Design review of a nanobody against a Flagellimonas DUF2846 protein

An arginine on a strand, with several tyrosines nearby, is the most distinctive residue of this site on the DUF2846 domain-containing protein from an unclassified Flagellimonas. The binder is a 120-residue nanobody. All structures and binding outcomes here come from computation, and none has been measured.

Target sequence: MKTTLITFCITLSLLGNTHLSANNGGIDPIQNARVYVYRPANLVGFAWVFNLKLNGEKYAKIRNGKYFVLSLKPGKTTFGIKKKEVTIDLEAGKTYYLRSFIQQGFYIGKLDLVEVTAPFAEQEFARKPMKLVAKE

Starting nanobody: QVQLQESGGGLVQAGGSLRLSCAASGSTSSSIRTDWDRQAPGKQRELVATIFISGRANYADSVKGRFTISRDNAKNTVYLQMNSLKPEDTAVYYCNAEYFVDRGNSQIYWGQGTQVTVSS

Modelled complex:
Amino acid sequence: MKTTLITFCITLSLLGNTHLSANNGGIDPIQNARVYVYRPANLVGFAWVFNLKLNGEKYAKIRNGKYFVLSLKPGKTTFGIKKKEVTIDLEAGKTYYLRSFIQQGFYIGKLDLVEVTAPFAEQEFARKPMKLVAKE
Amino acid sequence: QVQLQESGGGLVQAGGSLRLSCAASGSTSSSIRTDWDRQAPGKQRELVATIFISGRANYADSVKGRFTISRDNAKNTVYLQMNSLKPEDTAVYYCNAEYFVDRGNSQIYWGQGTQVTVSS
């Protein structure tokens, strides 16, 4: 009789057609990582549109003074613009900030993409207005 | 651990208003930012409004001028005032908030969502 109850409980777990994660303490309901992609406004190269690649494939466009938010499944993910790449092992329920910009060089500007901390990103959002847009 | 609880959702006719609340418990400080996201059936989740610790707010173009995000620090609560509601605003609305936990580190927390249904 006790064995039958154990089997029944295991069977219910295997049906798994409902949300599996416990949502106590603020876990993302979709169990994804949240990635902010932003580009501080700059007159240098303001008309240039960056092509964001996700794992080598064209994924989104990054426009001057704009930001958008990605909901991505956990795992190692490579973000790129031109030859610059950032690989992050995305964790469910965590937030990441990617800063894209034109790095002023001695001769010419270079496109750059870096991961920044939440405090750094917050300071930039407070200092420079950035417009929220849908991912293109 | 911070816990977020949304409330204020419901059924409303087009043109009507609702105010959503995102109450935080278990935090000793204000959030770095608080977002309101929404997800309609069969659609991707979209960010509709943000309030930063500085008080600056950002809005998606689809809600700008109709929605207002605000914060009451005494109640540890962030509000989304939704006016001139349209059927297209029908979705589950989620708040999320990010808090500092260590030097250079932060943690995001989510509420469980509140349904908003706008009928014609």
């Amino acid at each position: 009789m006790k064995t039958t109850l154990i089997t029944f409980c295991i069977t219910l777990s295997l049906l798994g057609n409902t949300h599996l994660s416990a949502n106590n303490g603020g876990i993302d309901p979709i169990q994804n990582a949240r990635v902010y992609v932003y580009r501080p406004a700059n007159l240098v190269g303001f008309a240039w549109v960056f092509n964001l690649k996700l794992n080598g494939e064209k994924y989104a466009k990054i426009r001057n003074g704009k930001y958008f938010v990605l909901s991505l499944k956990p795992g190692k993910t490579t973000f790129g613009i031109k030859k610059k790449e950032v690989t992050i092992d995305l964790e469910a329920g965590k937030t990441y900030y990617l800063r894209s910009f034109i790095q002023q060089g001695f001769y010419i500007g270079k496109l750059d993409l870096v991961e920044v901390t939440a405090p750094f990103a917050e300071q930039e959002f407070a200092r420079k207005p950035m417009k929220l847009v849908a991912k293109e | 651990q911070v816990q977020l609880q949304e409330s204020g959702g419901g059924l409303v006719q087009a043109g009507g208003s609702l105010r959503l609340s995102c109450a935080a418990s278990g935090s000793t400080s204000s959030s770095i930012r608080t977002d309101w996201d929404r997800q309609a059936p069969g659609k991707q989740r979209e960010l509709v409004a943000t309030i930063f610790i500085s008080g600056r707010a950002n809005y998606a173009d689809s809600v700008k001028g109709r929605f207002t995000i605000s914060r009451d620090n005494a109640k540890n609560t962030v509000y989304l005032q939704m006016n001139s509601l349209k059927p297209e605003d029908t979705a589950v609305y989620y708040c999320n908030a990010e808090y500092f936990v260590d030097r250079g580190n932060s943690q995001i927390y989510w509420g469980q969502g509140t349904q908003v249904t706008v009928s014609s």

Numbering is sequential along each chain and follows no antibody scheme. In the starting model, that arginine, target R34, forms salt bridges with binder D35 and D37 and lies against binder W110. Each round makes one replacement in the current lead, the best design so far, which is initially the starting nanobody.

Round 1 concerns R33Y in CDR1, and predicted binding worsens sharply. The original arginine hydrogen-bonds to target Y36 and Y97 and rests against Y36, despite the like charge of target R34 nearby. Tyrosine leaves the nanobody without a reliable placement, suggesting that those contacts outweigh any repulsion.

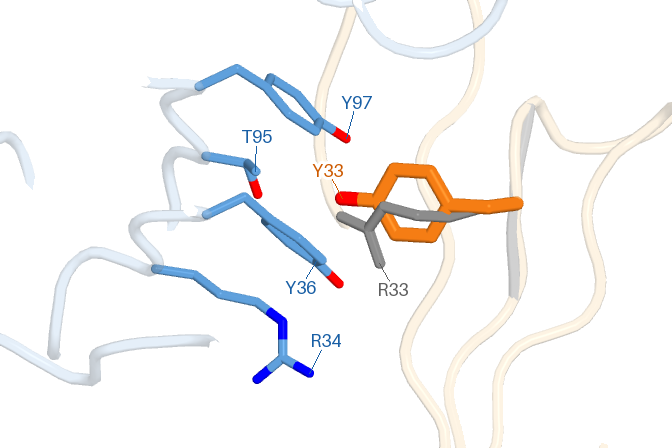
R33Y laid onto the earlier pose, with the old side chain in gray, the new in orange and target R34, Y36, T95 and Y97 in blue. Each close-up shows one of several predicted models, with close polar atoms joined by dashes; the text goes by what most predictions agree on, which may be fewer bonds.

The predicted effect of S54V in CDR2 is detrimental. Serine only grazes target E122 and A126, while valine settles against A126. Added nonpolar contact with this helix apparently does not make up for losing the small polar residue.

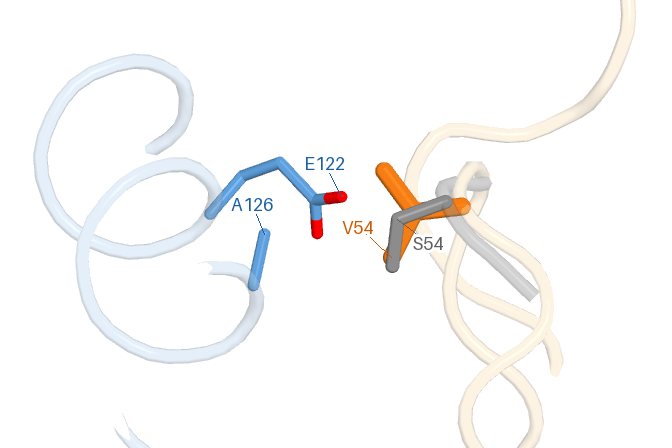
S54V beside target E122 and A126.

The F52H variant, also in CDR2, is predicted to bind far worse. Phenylalanine lies against target F125, and histidine yields no dependable pose. Its smaller, more polar ring is probably a poor partner for that hydrophobic side chain.

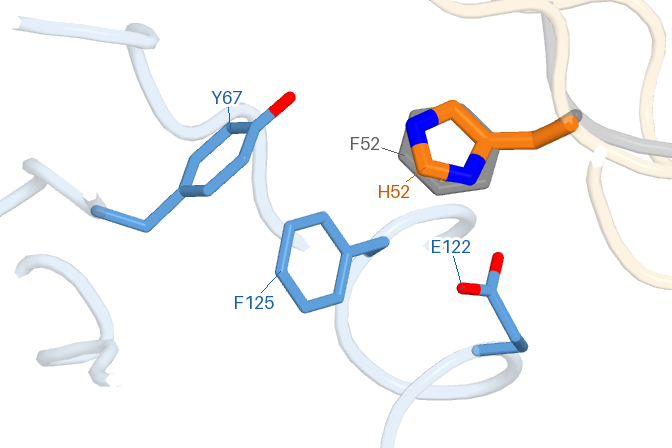
F52H with target Y67, E122 and F125.

Round 4 tests Y59V in CDR2, and modelled binding weakens. Either residue only brushes target L132, but the nanobody shifts. Binder T50 gains a hydrogen bond to target Y67 as binder N58 loses its own, and binder R45 parts from target D28 and I30. The cost seems to be indirect.

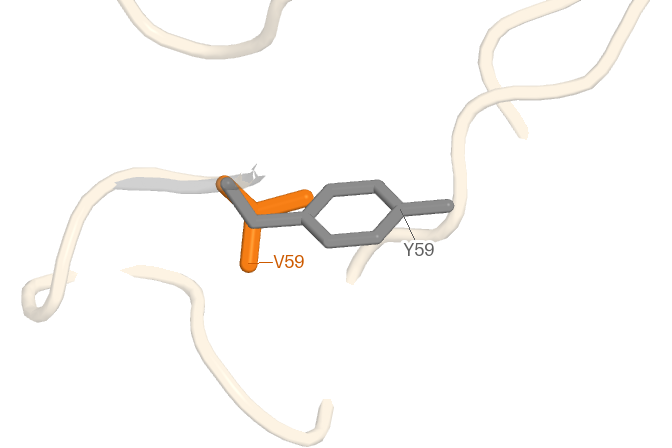
Y59V, with no target residue close enough to be drawn.

The computed effect of R33N is strongly detrimental, and no trustworthy pose emerges. Asparagine can form hydrogen bonds, but it is probably too short to reproduce those that arginine makes with target Y36 and Y97.

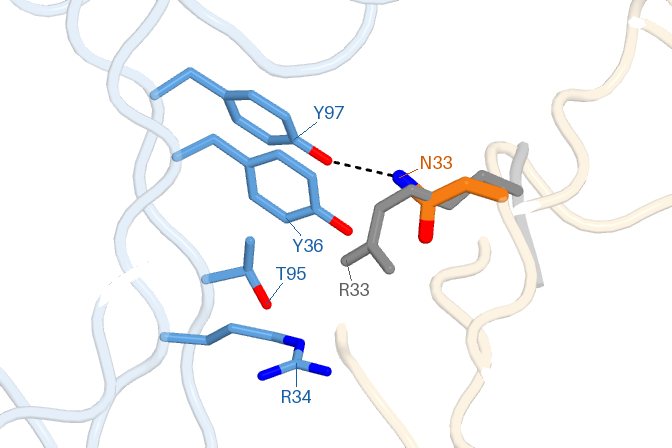
R33N with target R34, Y36, T95 and Y97.

The S54G variant is expected to bind far worse. Serine's faint contact with target E122 and A126 does not explain why the model can no longer place the nanobody reliably. Glycine may make CDR2 too flexible.

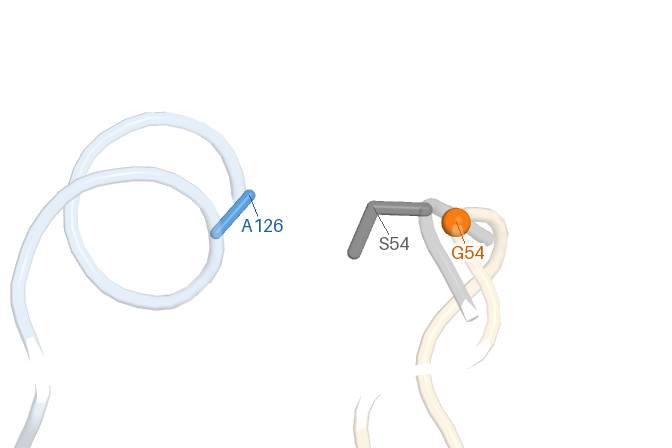
S54G beside target A126.

With R33Q, in round 7, predicted binding falls steeply. Glutamine is longer than asparagine, yet it too gives no convincing pose in place of arginine's hold on target Y36 and Y97. An aromatic ring and both amides fare alike, suggesting a need for arginine's reach, charge or flat guanidinium group.

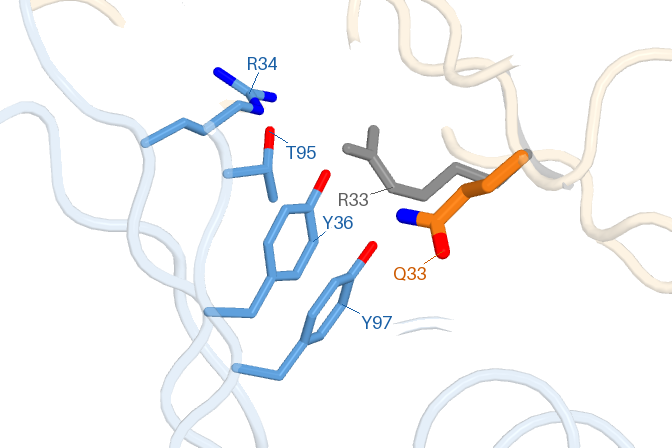
R33Q laid onto the earlier pose, with target R34, Y36, T95 and Y97.

The effect of I32L in CDR1 on predicted binding is neutral. The pose moves, but leucine rests against target E122 as isoleucine does, so the exact branching seems unimportant. The replacement is not kept.

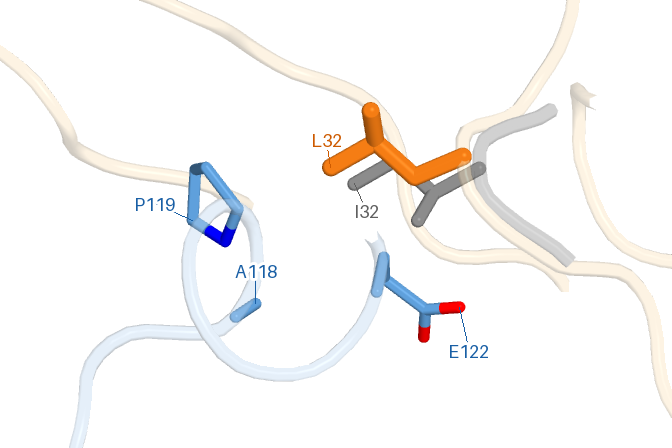
I32L with target A118, P119 and E122.

The R56V variant, in CDR2, binds worse in the model. Arginine hydrogen-bonds to the backbone of target F125 and A126, whereas valine only leans on A126. As the pose shifts, binder R45 trades target D28 and I30 for P29, and binder N58 loses its hydrogen bond to target Y67. A new backbone hydrogen bond between binder S54 and target E122 apparently does not compensate.

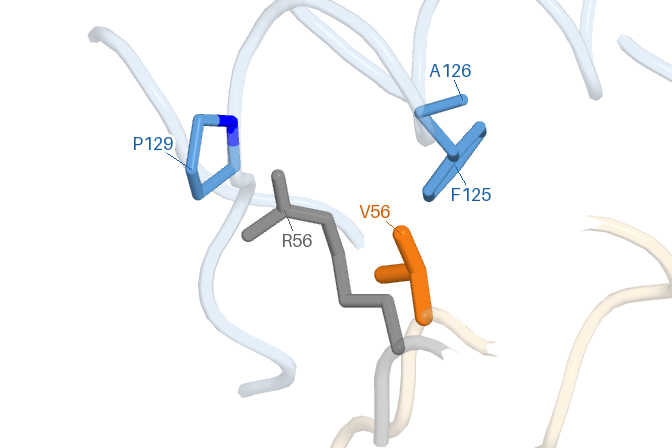
R56V with target F125, A126 and P129.

Round 10 brings S54P, and computed binding worsens greatly. Serine's light touch on target E122 and A126 gives way to an uncertain pose. Since valine, glycine and proline all have backbone preferences unlike serine's, this position may help shape the loop.

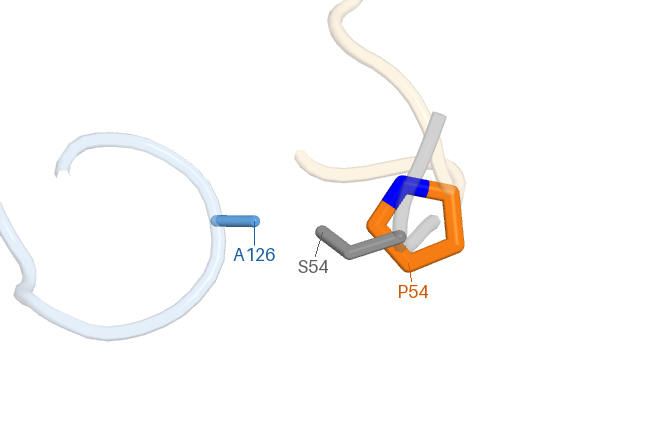
S54P beside target A126.

The predicted effect of R56L is unfavorable. Leucine reaches target P129, but its side chain cannot hydrogen-bond to the backbone of F125 and A126. As with valine, nonpolar contact seems a poor exchange for those bonds in the current lead.

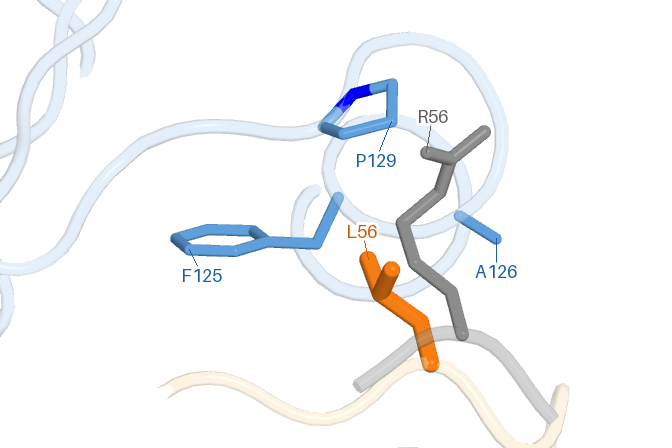
R56L with target F125, A126 and P129.

The D35T variant, in CDR1, is predicted to bind much worse. Aspartate makes a salt bridge with target R34 and a hydrogen bond to target Y36, and threonine gives no reliable pose. A neutral hydroxyl probably cannot replace a carboxylate that serves both partners.

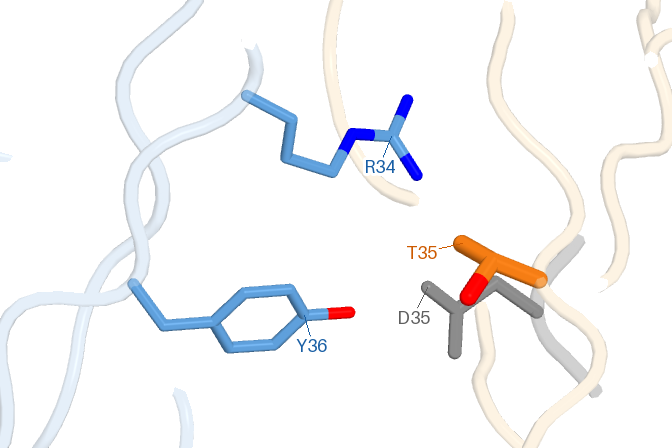
D35T with target R34 and Y36.

Round 13 examines N96Q in CDR3, and expected binding drops sharply. Asparagine hardly meets target R34, so direct contact does not explain the uncertain placement with glutamine. There may be no room for the extra methylene.

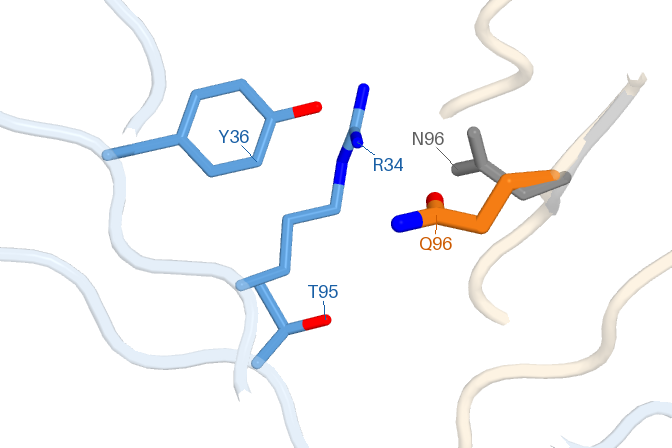
N96Q laid onto the earlier pose, with target R34, Y36 and T95.

The modelled effect of I108R in CDR3 is favorable. Isoleucine lies against target K94, whereas arginine lies along target R34 and Y36 and hydrogen-bonds to Y36 and T95. Binder R33 also moves away from target R34, giving up its hydrogen bond to Y97 and gaining a salt bridge with E122, while binder I53 loses contact with that glutamate. The new polar contacts plausibly outweigh the repulsion between binder R108 and target R34. This variant becomes the current lead.

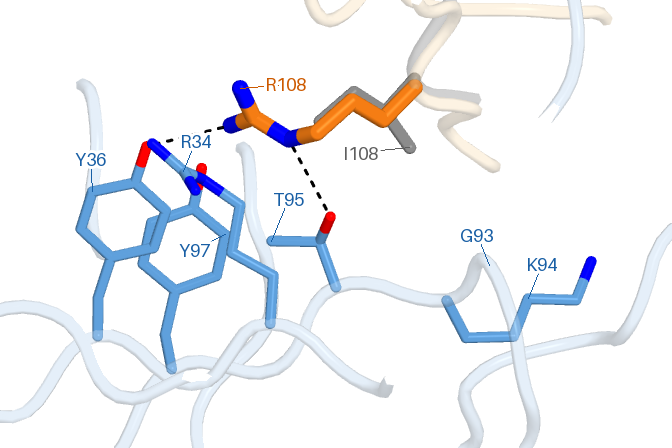
I108R with target R34, Y36, G93, K94, T95 and Y97.

The R56P variant is predicted to bind about as well as the current lead. Here arginine hydrogen-bonds to the backbone of target F125 and touches P129. Proline makes no lasting contact, although binder Q1 gains a hydrogen bond to the backbone of target G25. Arginine thus seems dispensable in this setting. Valine and leucine were tried before I108R, so the contrast could reflect either the residue or the background. Proline is not kept.

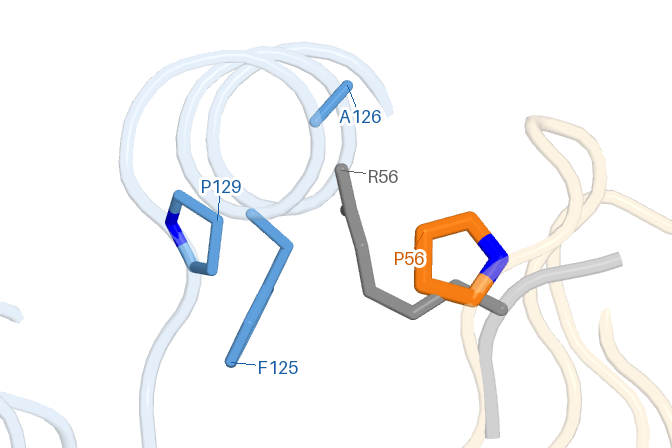
R56P with target F125, A126 and P129.

Round 16 tests Y59P, and predicted binding worsens greatly. Proline, like tyrosine, only skims target L132, and binder A60 gains contact with that leucine, so the contacts do not explain the loss. Taken with Y59V, the result suggests that tyrosine supports the nanobody's own structure.

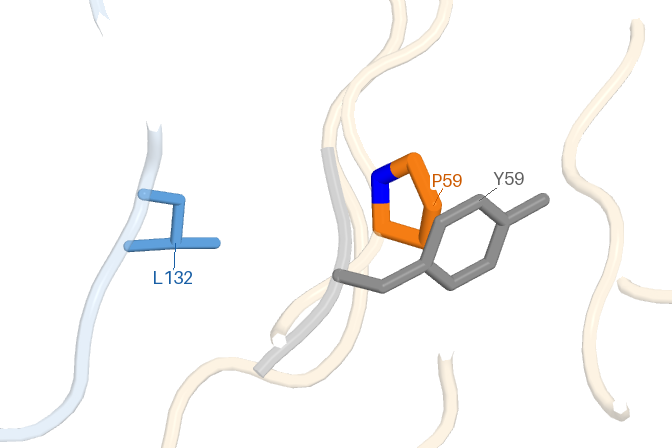
Y59P beside target L132.

The computed effect of N58D in CDR2 is favorable. Both residues rest against target Y67 and hydrogen-bond to it, so the contacts alone do not account for the gain. A carboxylate may accept a stronger bond from the tyrosine hydroxyl while keeping nearly the same shape. N58D joins I108R in the current lead.

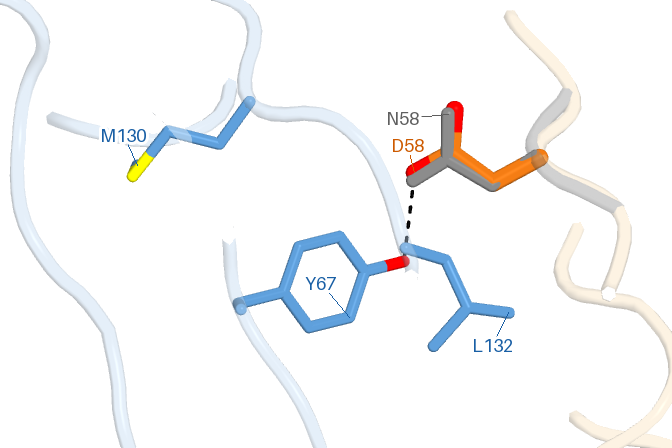
N58D with target Y67, M130 and L132.

The F100Y variant, in CDR3, is expected to bind about as well as the current lead. Either ring sits against target P119, and binder Q39 picks up contact with target I30. The hydroxyl seems tolerated without adding anything, and the replacement is not kept.

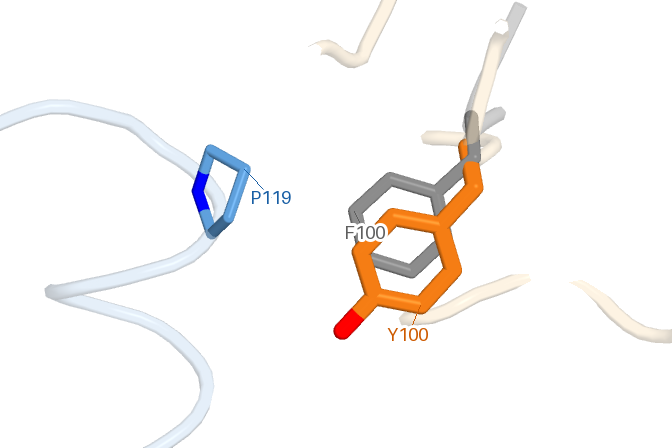
F100Y beside target P119.

The best design overall is N58D/I108R. It is predicted to bind far better than the starting nanobody, although confidence in its modelled interface is only moderate.

Final nanobody: QVQLQESGGGLVQAGGSLRLSCAASGSTSSSIRTDWDRQAPGKQRELVATIFISGRADYADSVKGRFTISRDNAKNTVYLQMNSLKPEDTAVYYCNAEYFVDRGNSQRYWGQGTQVTVSS

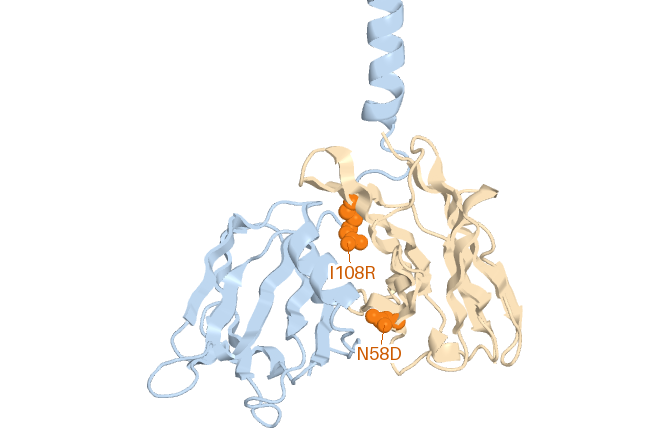
The whole final complex, with the target in pale blue, the binder in pale orange and the side chains changed by N58D/I108R as orange spheres.

The predictions favor a binder that meets target R34 with carboxylates and the nearby Y36 with arginines. Binder D35 and D37 pair with the target arginine, while binder R33 and R108 both lie against the tyrosine and hydrogen-bond to it, also reaching target E122 and T95 respectively. In CDR2, the models prefer aspartate at 58 for target Y67 and phenylalanine at 52 for target F125. The framework adds binder W110 along target G26 to P29, binder R45 at target D28, and binder L47 against target V69 and L132, although these positions and D37 remain untested.

Leucine at binder position 32 and tyrosine at 100 leave predicted binding about unchanged, as does proline at 56 once R108 is present, whereas valine or leucine at 56 weakens it in the starting design. The predictions argue against neutral replacements for binder R33 or D35 and against histidine at 52. They also favor keeping binder S54, Y59 and N96, which make little contact with the target yet lose predicted binding with every replacement tried.